Substitutions in a nanobody against an archaeal acetyltransferase

The target was an acetyltransferase from Archaea: MRSDSRFKNKGHRTKGKIDIGCDVWVGADSTILGGVNVGHGAIIGADSVVTKDVEPYSIVAGNPAKHIKYRFSEKIRNQLLELKWWEWDEEKIERNKKFFSTDLREVDDVYSLIR

The starting nanobody, numbered sequentially along its chain, was: QVQLVESGGGVVQAGGSLRLSCAASGSVDDDDIMAWYRQAPGNVRRLVAAIDLVISSINYEDSVRGRFTISRDNAENTVSLQMNSLKPEDTAIYYCNVQNLGFPSPSAGQSWGQGTQVTVSS

Backbone model:
């Protein structure tokens, strides 16, 4: 059902804390068990049951959810995690609009985009 | 961003069928999510169906499950919504959507069509 939702906030005051990173997509009718951490930029397919931590920028689906693929190459994922763009202030976001409007699946080095 | 053009809307009696089509100009990656949303008068835009080619995941809003079928034609770069057993409450403007998953932020990667009206008379 919901395929376009963006969670910006971690799990909030729920039994068995669920920690959800920024830029996470959660498919409709999915369940995330308590104690699970969902990494930044992850995608959870519809009708999934997430029983284990989900790595950043991983696409998982199924019951139980299994890793299908990563959104980006290992190099790009590591660079995104080092950059922590979700922590950038307004000024840094403004000067890096090109980074936000670039399809990172086709780049070789994210730092070449950063100002 | 891709440009999206919907077609196939119209007026139909309750119990009837319509097929919506959305043509995308530009590149849509297999990883990208294609979807249909709808907005009834006085309401917010809500997801109707979404299709993800990577895992062949298909999502439907509960009220349309079993009646609507989303499909994607890679050769034509189109996504379609077959709507059967239509009800008056399905009356809405239907919007095509593409979510590019290559952008760091999902909001930067969304493209929307202009919408096509579907009216179901009782």
């Amino acid at each position: 059902m919901r395929s376009d939702s963006r969670f910006k906030n971690k799990g909030h005051r729920t039994k068995g804390k669920i920690d959800i990173g920024c830029d996470v997509w959660v498919g409709a009718d999915s369940t995330i068990l308590g104690g699970v951490n969902v990494g930044h930029g992850a995608i959870i397919g519809a009708d999934s049951v997430v029983t284990k931590d989900v790595e950043p920028y991983s696409i998982v689906a199924g019951n139980p959810a299994k890793h299908i693929k990563y959104r980006f190459s290992e190099k790009i994922r590591n660079q995104l995690l080092e950059l922590k763009w979700w922590e950038w202030d307004e000024e840094k976001i403004e000067r890096n609009k090109k980074f936000f409007s670039t399809d990172l699946r086709e780049v070789d080095d994210v730092y070449s985009l950063i100002r | 961003q891709v440009q999206l053009v919907e077609s196939g809307g119209g007026v139909v009696q309750a119990g009837g069928s319509l097929r919506l089509s959305c043509a995308a100009s530009g590149s849509v990656d297999d990883d990208d999510i294609m979807a249909w949303y709808r907005q009834a008068p006085g309401n917010v835009r809500r997801l109707v169906a979404a299709i993800d080619l990577v895992i062949s995941s298909i999502n439907y809003e509960d009220s349309v499950r079993g009646r609507f079928t989303i499909s994607r034609d890679n050769a034509e770069n189109t996504v379609s919504l077959q709507m059967n057993s239509l009800k008056p409450e399905d009356t809405a403007i239907y919007y095509c959507n593409v979510q590019n998953l290559g952008f760091p932020s999902p909001s930067a990667g969304q493209s929307w069509g202009q919408g096509t009206q579907v009216t179901v008379s009782s």

All structures and binding effects described here were computed, and none was measured.

Under p.Phe103Arg/p.Pro106Leu/p.Ser107Arg, all in CDR3, predicted affinity rose. Arg103 kept its backbone hydrogen bond to target Arg71 and added a bond to the target's Ser101 backbone. Leu106, with the backbone NH that proline lacks, hydrogen-bonded to target Asp23 and reached Val24 and Trp25, while Arg107 only grazed Asp23. The three were carried forward together as the reference, the best design so far.

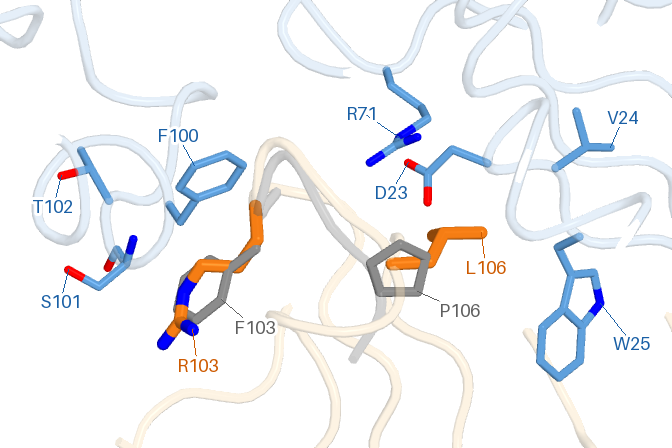
Substitutions p.Phe103Arg/p.Pro106Leu near target Asp23, Trp25, Arg71 and Ser101, with old side chains gray, new ones orange and target residues blue. Only one of the repeated predictions is pictured each time, with dashes for its possible hydrogen bonds; some don't hold up in repeat predictions, and the text doesn't count them.

Compared with the reference, p.Arg107Trp showed about the same predicted affinity. It traded a glancing contact with target Asp23 for one with Met1, suggesting that this position mattered little. Arg107 stayed.

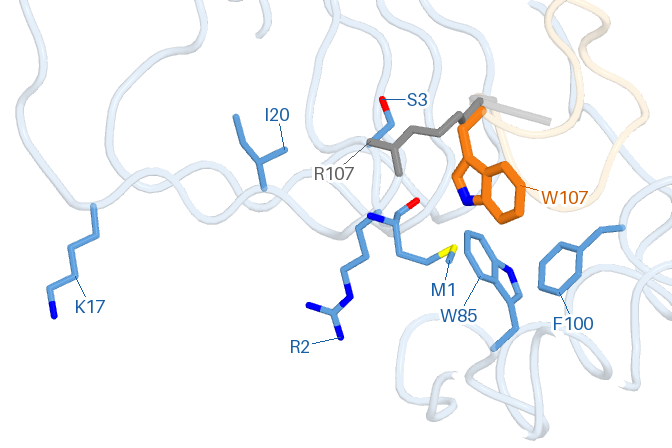
Substitution p.Arg107Trp near target Met1 and Arg2.

Introducing p.Asp31Gln/p.Asp32Trp/p.Val54Tyr lowered predicted affinity. In CDR1, Asp31 and Asp32 had formed salt bridges with target Lys69 and Arg105, respectively, which neutral replacements could not. In CDR2, Tyr54 added contact with target Ile68, apparently too little to compensate.

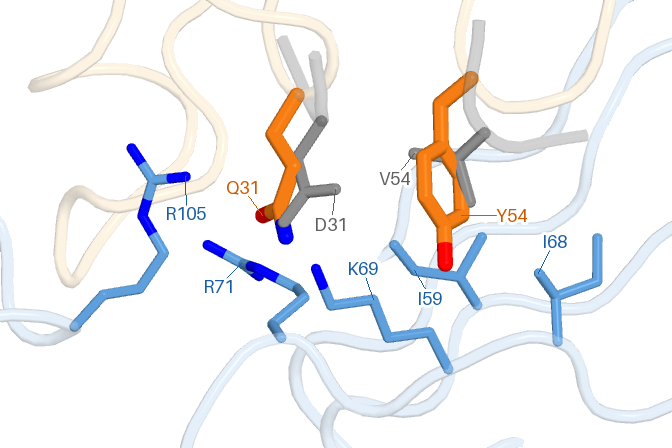
Substitutions p.Val54Tyr/p.Asp31Gln near target Ile68, Lys69 and Arg105.

With p.Asp31Tyr/p.Gly102Asp/p.Leu106Tyr, the mutant was predicted to bind far worse than the reference. It could not be placed reliably, so its contacts were unknown. The replaced residues had engaged target Lys69, the Leu104 backbone and the Asp23 to Trp25 stretch, and any of these might have been disturbed.

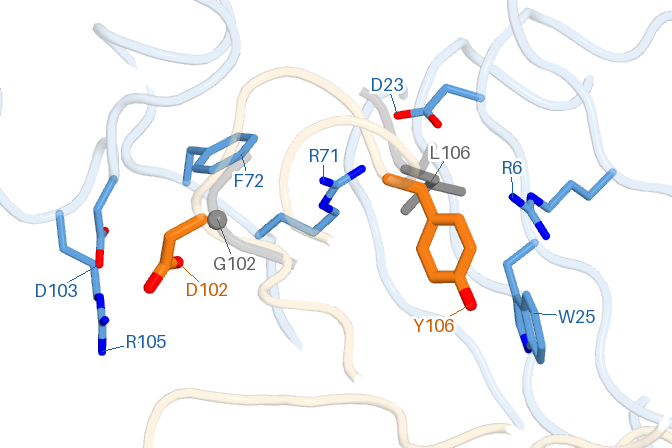
Substitutions p.Leu106Tyr/p.Gly102Asp near target Asp23, Trp25 and Arg71.

For p.Asn59Ile/p.Gly102Asn/p.Arg107Asp, modelled engagement of the target fell sharply, again without a dependable pose. Both this mutant and the last replaced Gly102, whose backbone hydrogen-bonded to that of target Leu104. Such a close approach may leave no room for a side chain, though neither mutant isolated the effect.

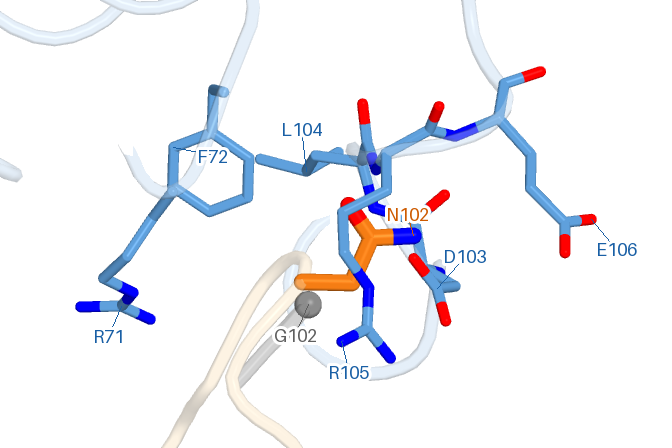
Substitution p.Gly102Asn, laid onto the earlier design's pose, near target Arg71, Asp103 and Leu104.

Once p.Ala108Phe was in CDR3, predicted affinity was essentially unchanged. The ring rested against target Phe100, which alanine had only brushed, but the added contact brought no evident benefit. Ala108 stayed.

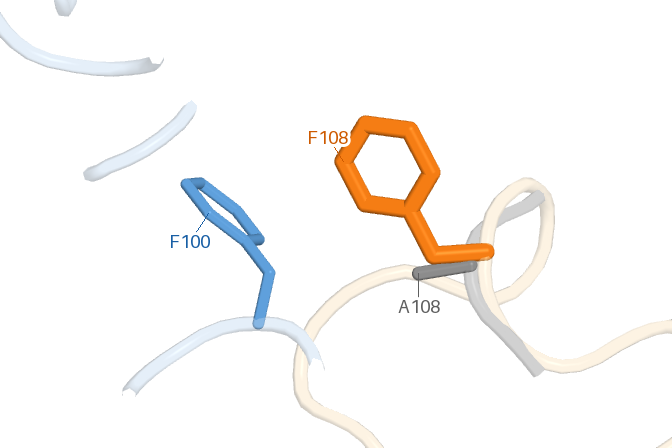
Substitution p.Ala108Phe beside target Phe100.

Under p.Asp29Tyr/p.Leu106Lys/p.Arg107Tyr, computed affinity went down. The binder's Tyr29 hydrogen-bonded to target Glu106 but gave up the salt bridge to Arg105. Lys106 still bonded to target Asp23 yet lost Trp25, an aromatic surface that probably suited leucine better. Tyr107 found no lasting partner.

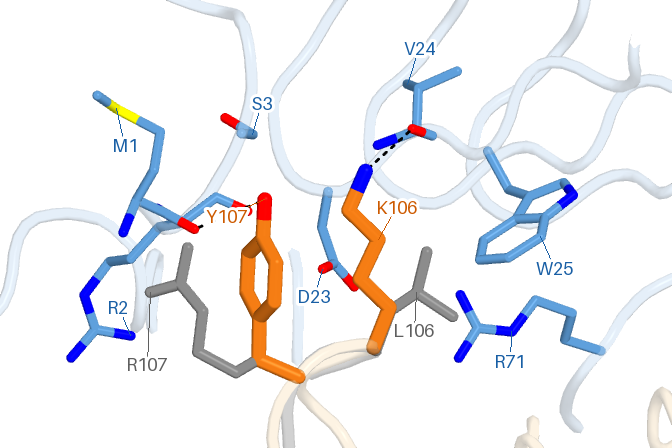
Substitutions p.Leu106Lys/p.Arg107Tyr near target Asp23, Val24 and Trp25.

Against the reference, p.Asp32Asn/p.Ser57Ala/p.Leu101Thr showed a predicted loss of affinity. Asn32 lost the salt bridge to target Arg105, although binder Asp31 picked one up. Ala57, lacking a hydroxyl, lost the hydrogen bond to the target's Ala46 backbone. Thr101 still met target Ile43, but offered it less hydrophobic surface.

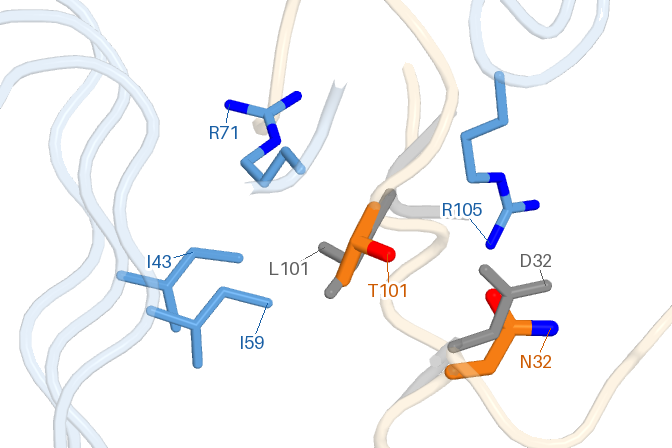
Substitutions p.Leu101Thr/p.Asp32Asn near target Ile43 and Arg105.

Introduced into CDR1, p.Ile33Leu improved predicted affinity. Both isomers lay against target Trp25. Elsewhere, binder Asp62 moved away from the like-charged target Asp29, while the binder's Ser57 hydrogen bond and an Asn59 contact disappeared. These changes did not clearly explain the gain. This mutant became the reference.

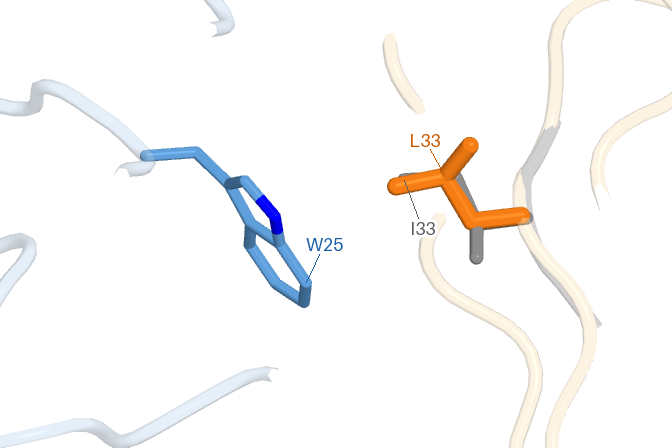
Substitution p.Ile33Leu beside target Trp25.

With p.Asp32Leu/p.Leu33Phe/p.Leu106Phe, the reference remained by far the better predicted binder. Leu32 could not pair with target Arg105, and Phe33 left Trp25 for Met1 and Ile43. Phe106 kept its backbone bond and Trp25 but no longer lay against Asp23 and Val24. Two rings may have been too bulky for this patch.

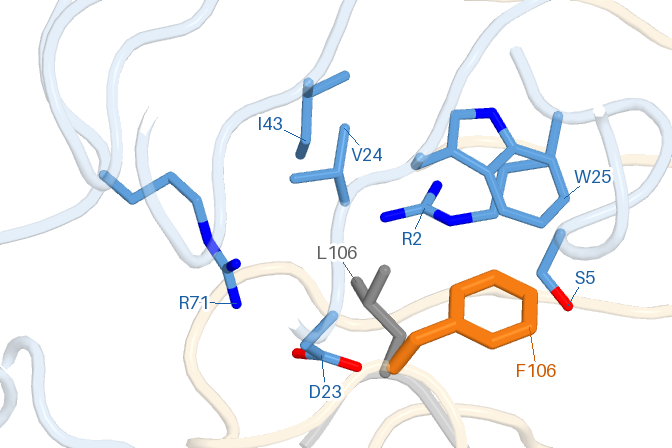
Substitution p.Leu106Phe near target Asp23, Val24 and Trp25.

For p.Leu33Ile/p.Ile55Val/p.Gln110Asp, predicted engagement weakened, and the pose shifted. Ile55 in CDR2 had touched target Gly45, Ala61 and Ile68, whereas the shorter valine reached only Ala61. Asp110 lost a faint contact with target Trp25. Undoing the favorable Leu33 may also have contributed.

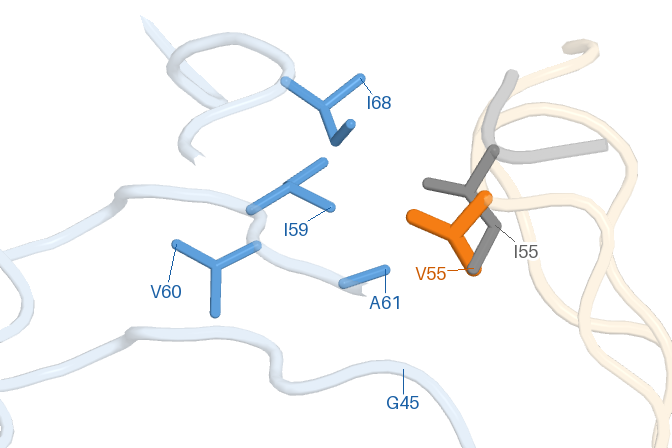
Substitution p.Ile55Val near target Gly45, Ala61 and Ile68.

Once p.Asp31Ser/p.Pro104Trp/p.Ser105Ile was in place, predicted affinity was far lower, with no trustworthy pose. Binder Pro104 and Ser105 had nestled among target Trp85, Phe99, Phe100 and Leu104, where larger residues may not have fitted. The charge that paired with target Lys69 was also gone.

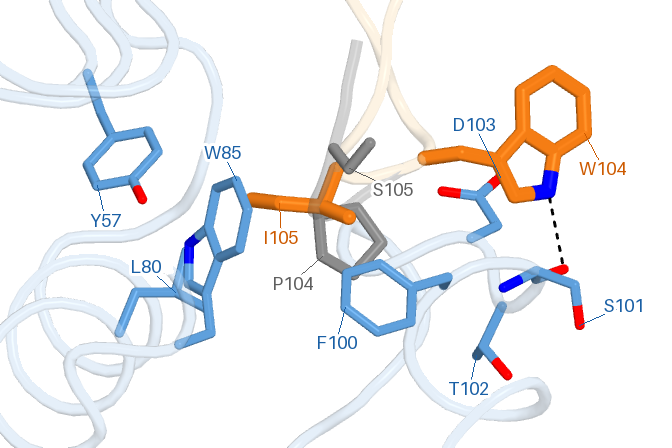
Substitutions p.Ser105Ile/p.Pro104Trp near target Trp85 and Phe100.

Under p.Asp32Ser/p.Leu33Ile/p.Asp52Leu, predicted affinity climbed. In CDR2, Asp52 had had no stable partner, whereas Leu52 met target Ile43, a plausible gain from matching hydrophobic surfaces. Ser32 lost the salt bridge to target Arg105, but binder Asp31 took it over, so Asp32 appeared dispensable. Ile33 still touched target Trp25, and binder Ser57 regained its hydrogen bond. All three substitutions entered the reference.

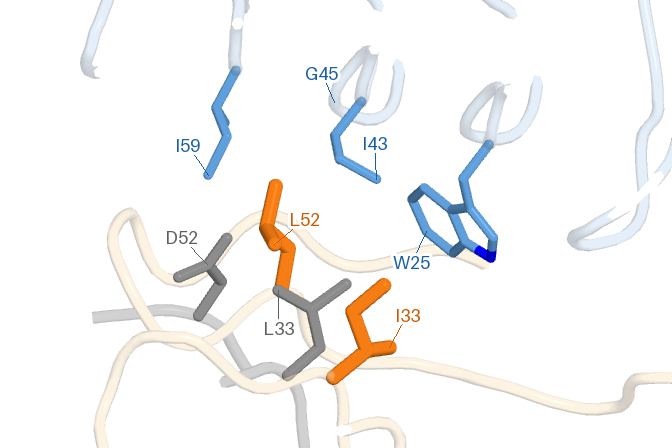
Substitutions p.Asp52Leu/p.Leu33Ile near target Trp25 and Ile43.

Compared with that reference, p.Ile33Leu/p.Leu52Arg/p.Leu106Ile showed a large predicted loss of affinity. Positions 33 and 106 kept their partners, but Arg52 scarcely reached target Ile43, and binder Asn59 lost its hold on target Trp25, Gly27 and Ala28. A charge beside that hydrophobic patch was a likely cause, though not an isolated one.

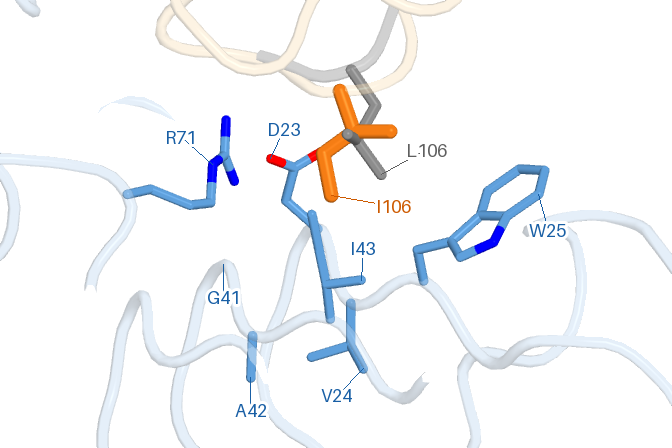
Substitution p.Leu106Ile near target Asp23, Val24 and Trp25.

Introducing p.Asn59Asp/p.Gly102Phe/p.Arg103Phe severely compromised predicted affinity, and the binder changed position. Asp59 sat near target Asp29 and Asp47, where repulsion would be expected. Phe102 lost the backbone pairing with target Leu104, and Phe103 moved onto target Trp85, Phe99 and Phe100. The binder's Asp31 salt bridge to Lys69 and Leu52 contact with Ile43 both vanished.

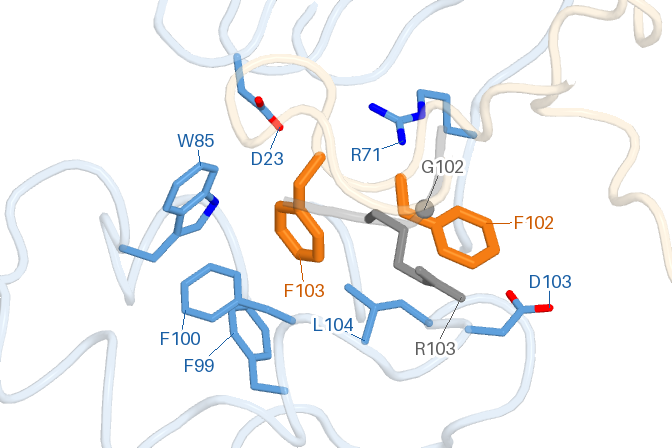
Substitutions p.Arg103Phe/p.Gly102Phe, with the old binder laid onto the new pose, near target Arg71, Trp85, Phe99 and Phe100.

With p.Asn59Gly/p.Asn100Asp/p.Leu101Tyr, the mutant roughly matched the reference as a predicted binder. Asp100 formed a salt bridge with target Arg105, and Tyr101 spread from target Ile43 to Ile59 and Arg71. Gly59, however, gave up most of asparagine's contacts, and binder Arg103 neared the like-charged Arg105. Gains and losses may have cancelled, and the reference stood.

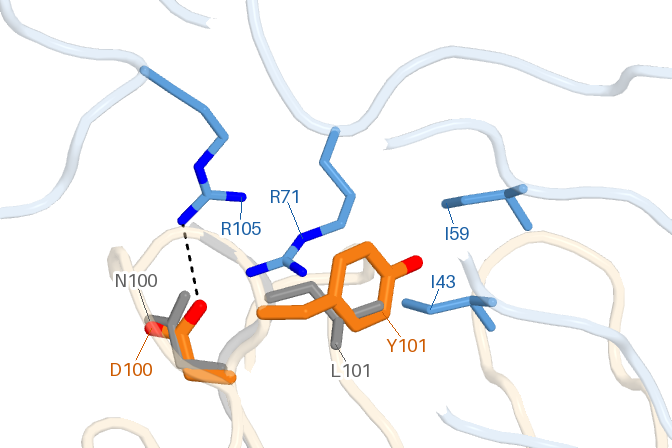
Substitutions p.Leu101Tyr/p.Asn100Asp near target Ile43, Ile59, Arg71 and Arg105.

For p.Ser57Arg/p.Asn59Gly/p.Leu101Phe, predicted engagement strengthened. Serine had bonded only to the target's Ala46 backbone. The longer Arg57 also bonded to Asp47's backbone and lay along Gly45, Ala46 and Ala61, while binder Arg65 gained a salt bridge to Asp47. Phe101 covered the same residues as tyrosine had. Since the previous mutant shared Gly59 and an aromatic at 101, Arg57 was a plausible source of the gain, though other differences remained. All three were kept.

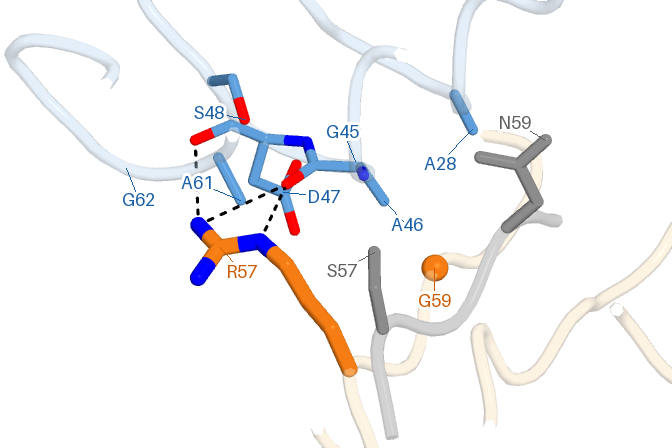
Substitutions p.Ser57Arg/p.Asn59Gly near target Ala28, Gly45, Ala46, Asp47 and Ala61.

That mutant was the best overall, with a confidently modelled interface and far better predicted binding than the start: QVQLVESGGGVVQAGGSLRLSCAASGSVDDDSIMAWYRQAPGNVRRLVAAILLVISRIGYEDSVRGRFTISRDNAENTVSLQMNSLKPEDTAIYYCNVQNFGRPSLRAGQSWGQGTQVTVSS

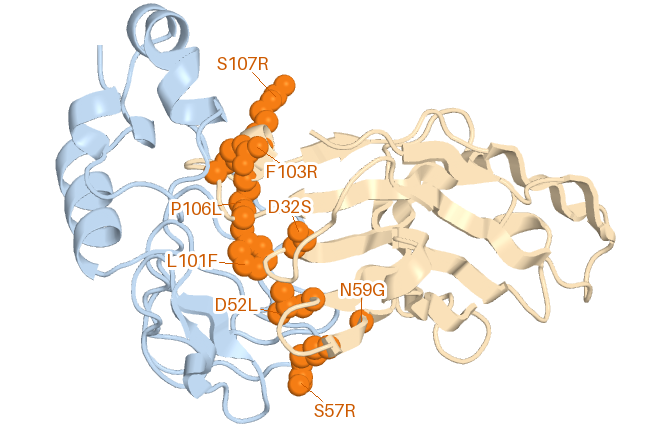
The final complex, with the target pale blue, the binder pale orange and side chains that differ from the start as orange spheres.

The predictions favored a binder anchored by CDR3 backbone hydrogen bonds, from positions 101 and 103 to target Arg71, Gly102 to Leu104, and 106 to Asp23. The best design placed Arg103 by target Ser101 and the compact Pro104 and Ser105 against the aromatic cluster around target Phe100. Hydrophobic side chains suited the rest of the core: isoleucine or leucine at 33 and leucine at 106 for target Trp25, Leu52 and Phe101 for Ile43, and Ile55 for Ile68. Around it, binder Asp29 and Asp31 matched the basic target residues Arg105 and Lys69, and binder Arg57 and Arg65 suited the region around target Asp47. Positions 107 and 108 tolerated aromatics without benefit.

The predictions argued against replacing Gly102, enlarging 104 and 105, removing Asp31's charge, shortening Ile55, exchanging Leu106, and placing a charge at 52 or an acid at 59. Each of these was tried only alongside other substitutions, so the individual cautions remained inferences.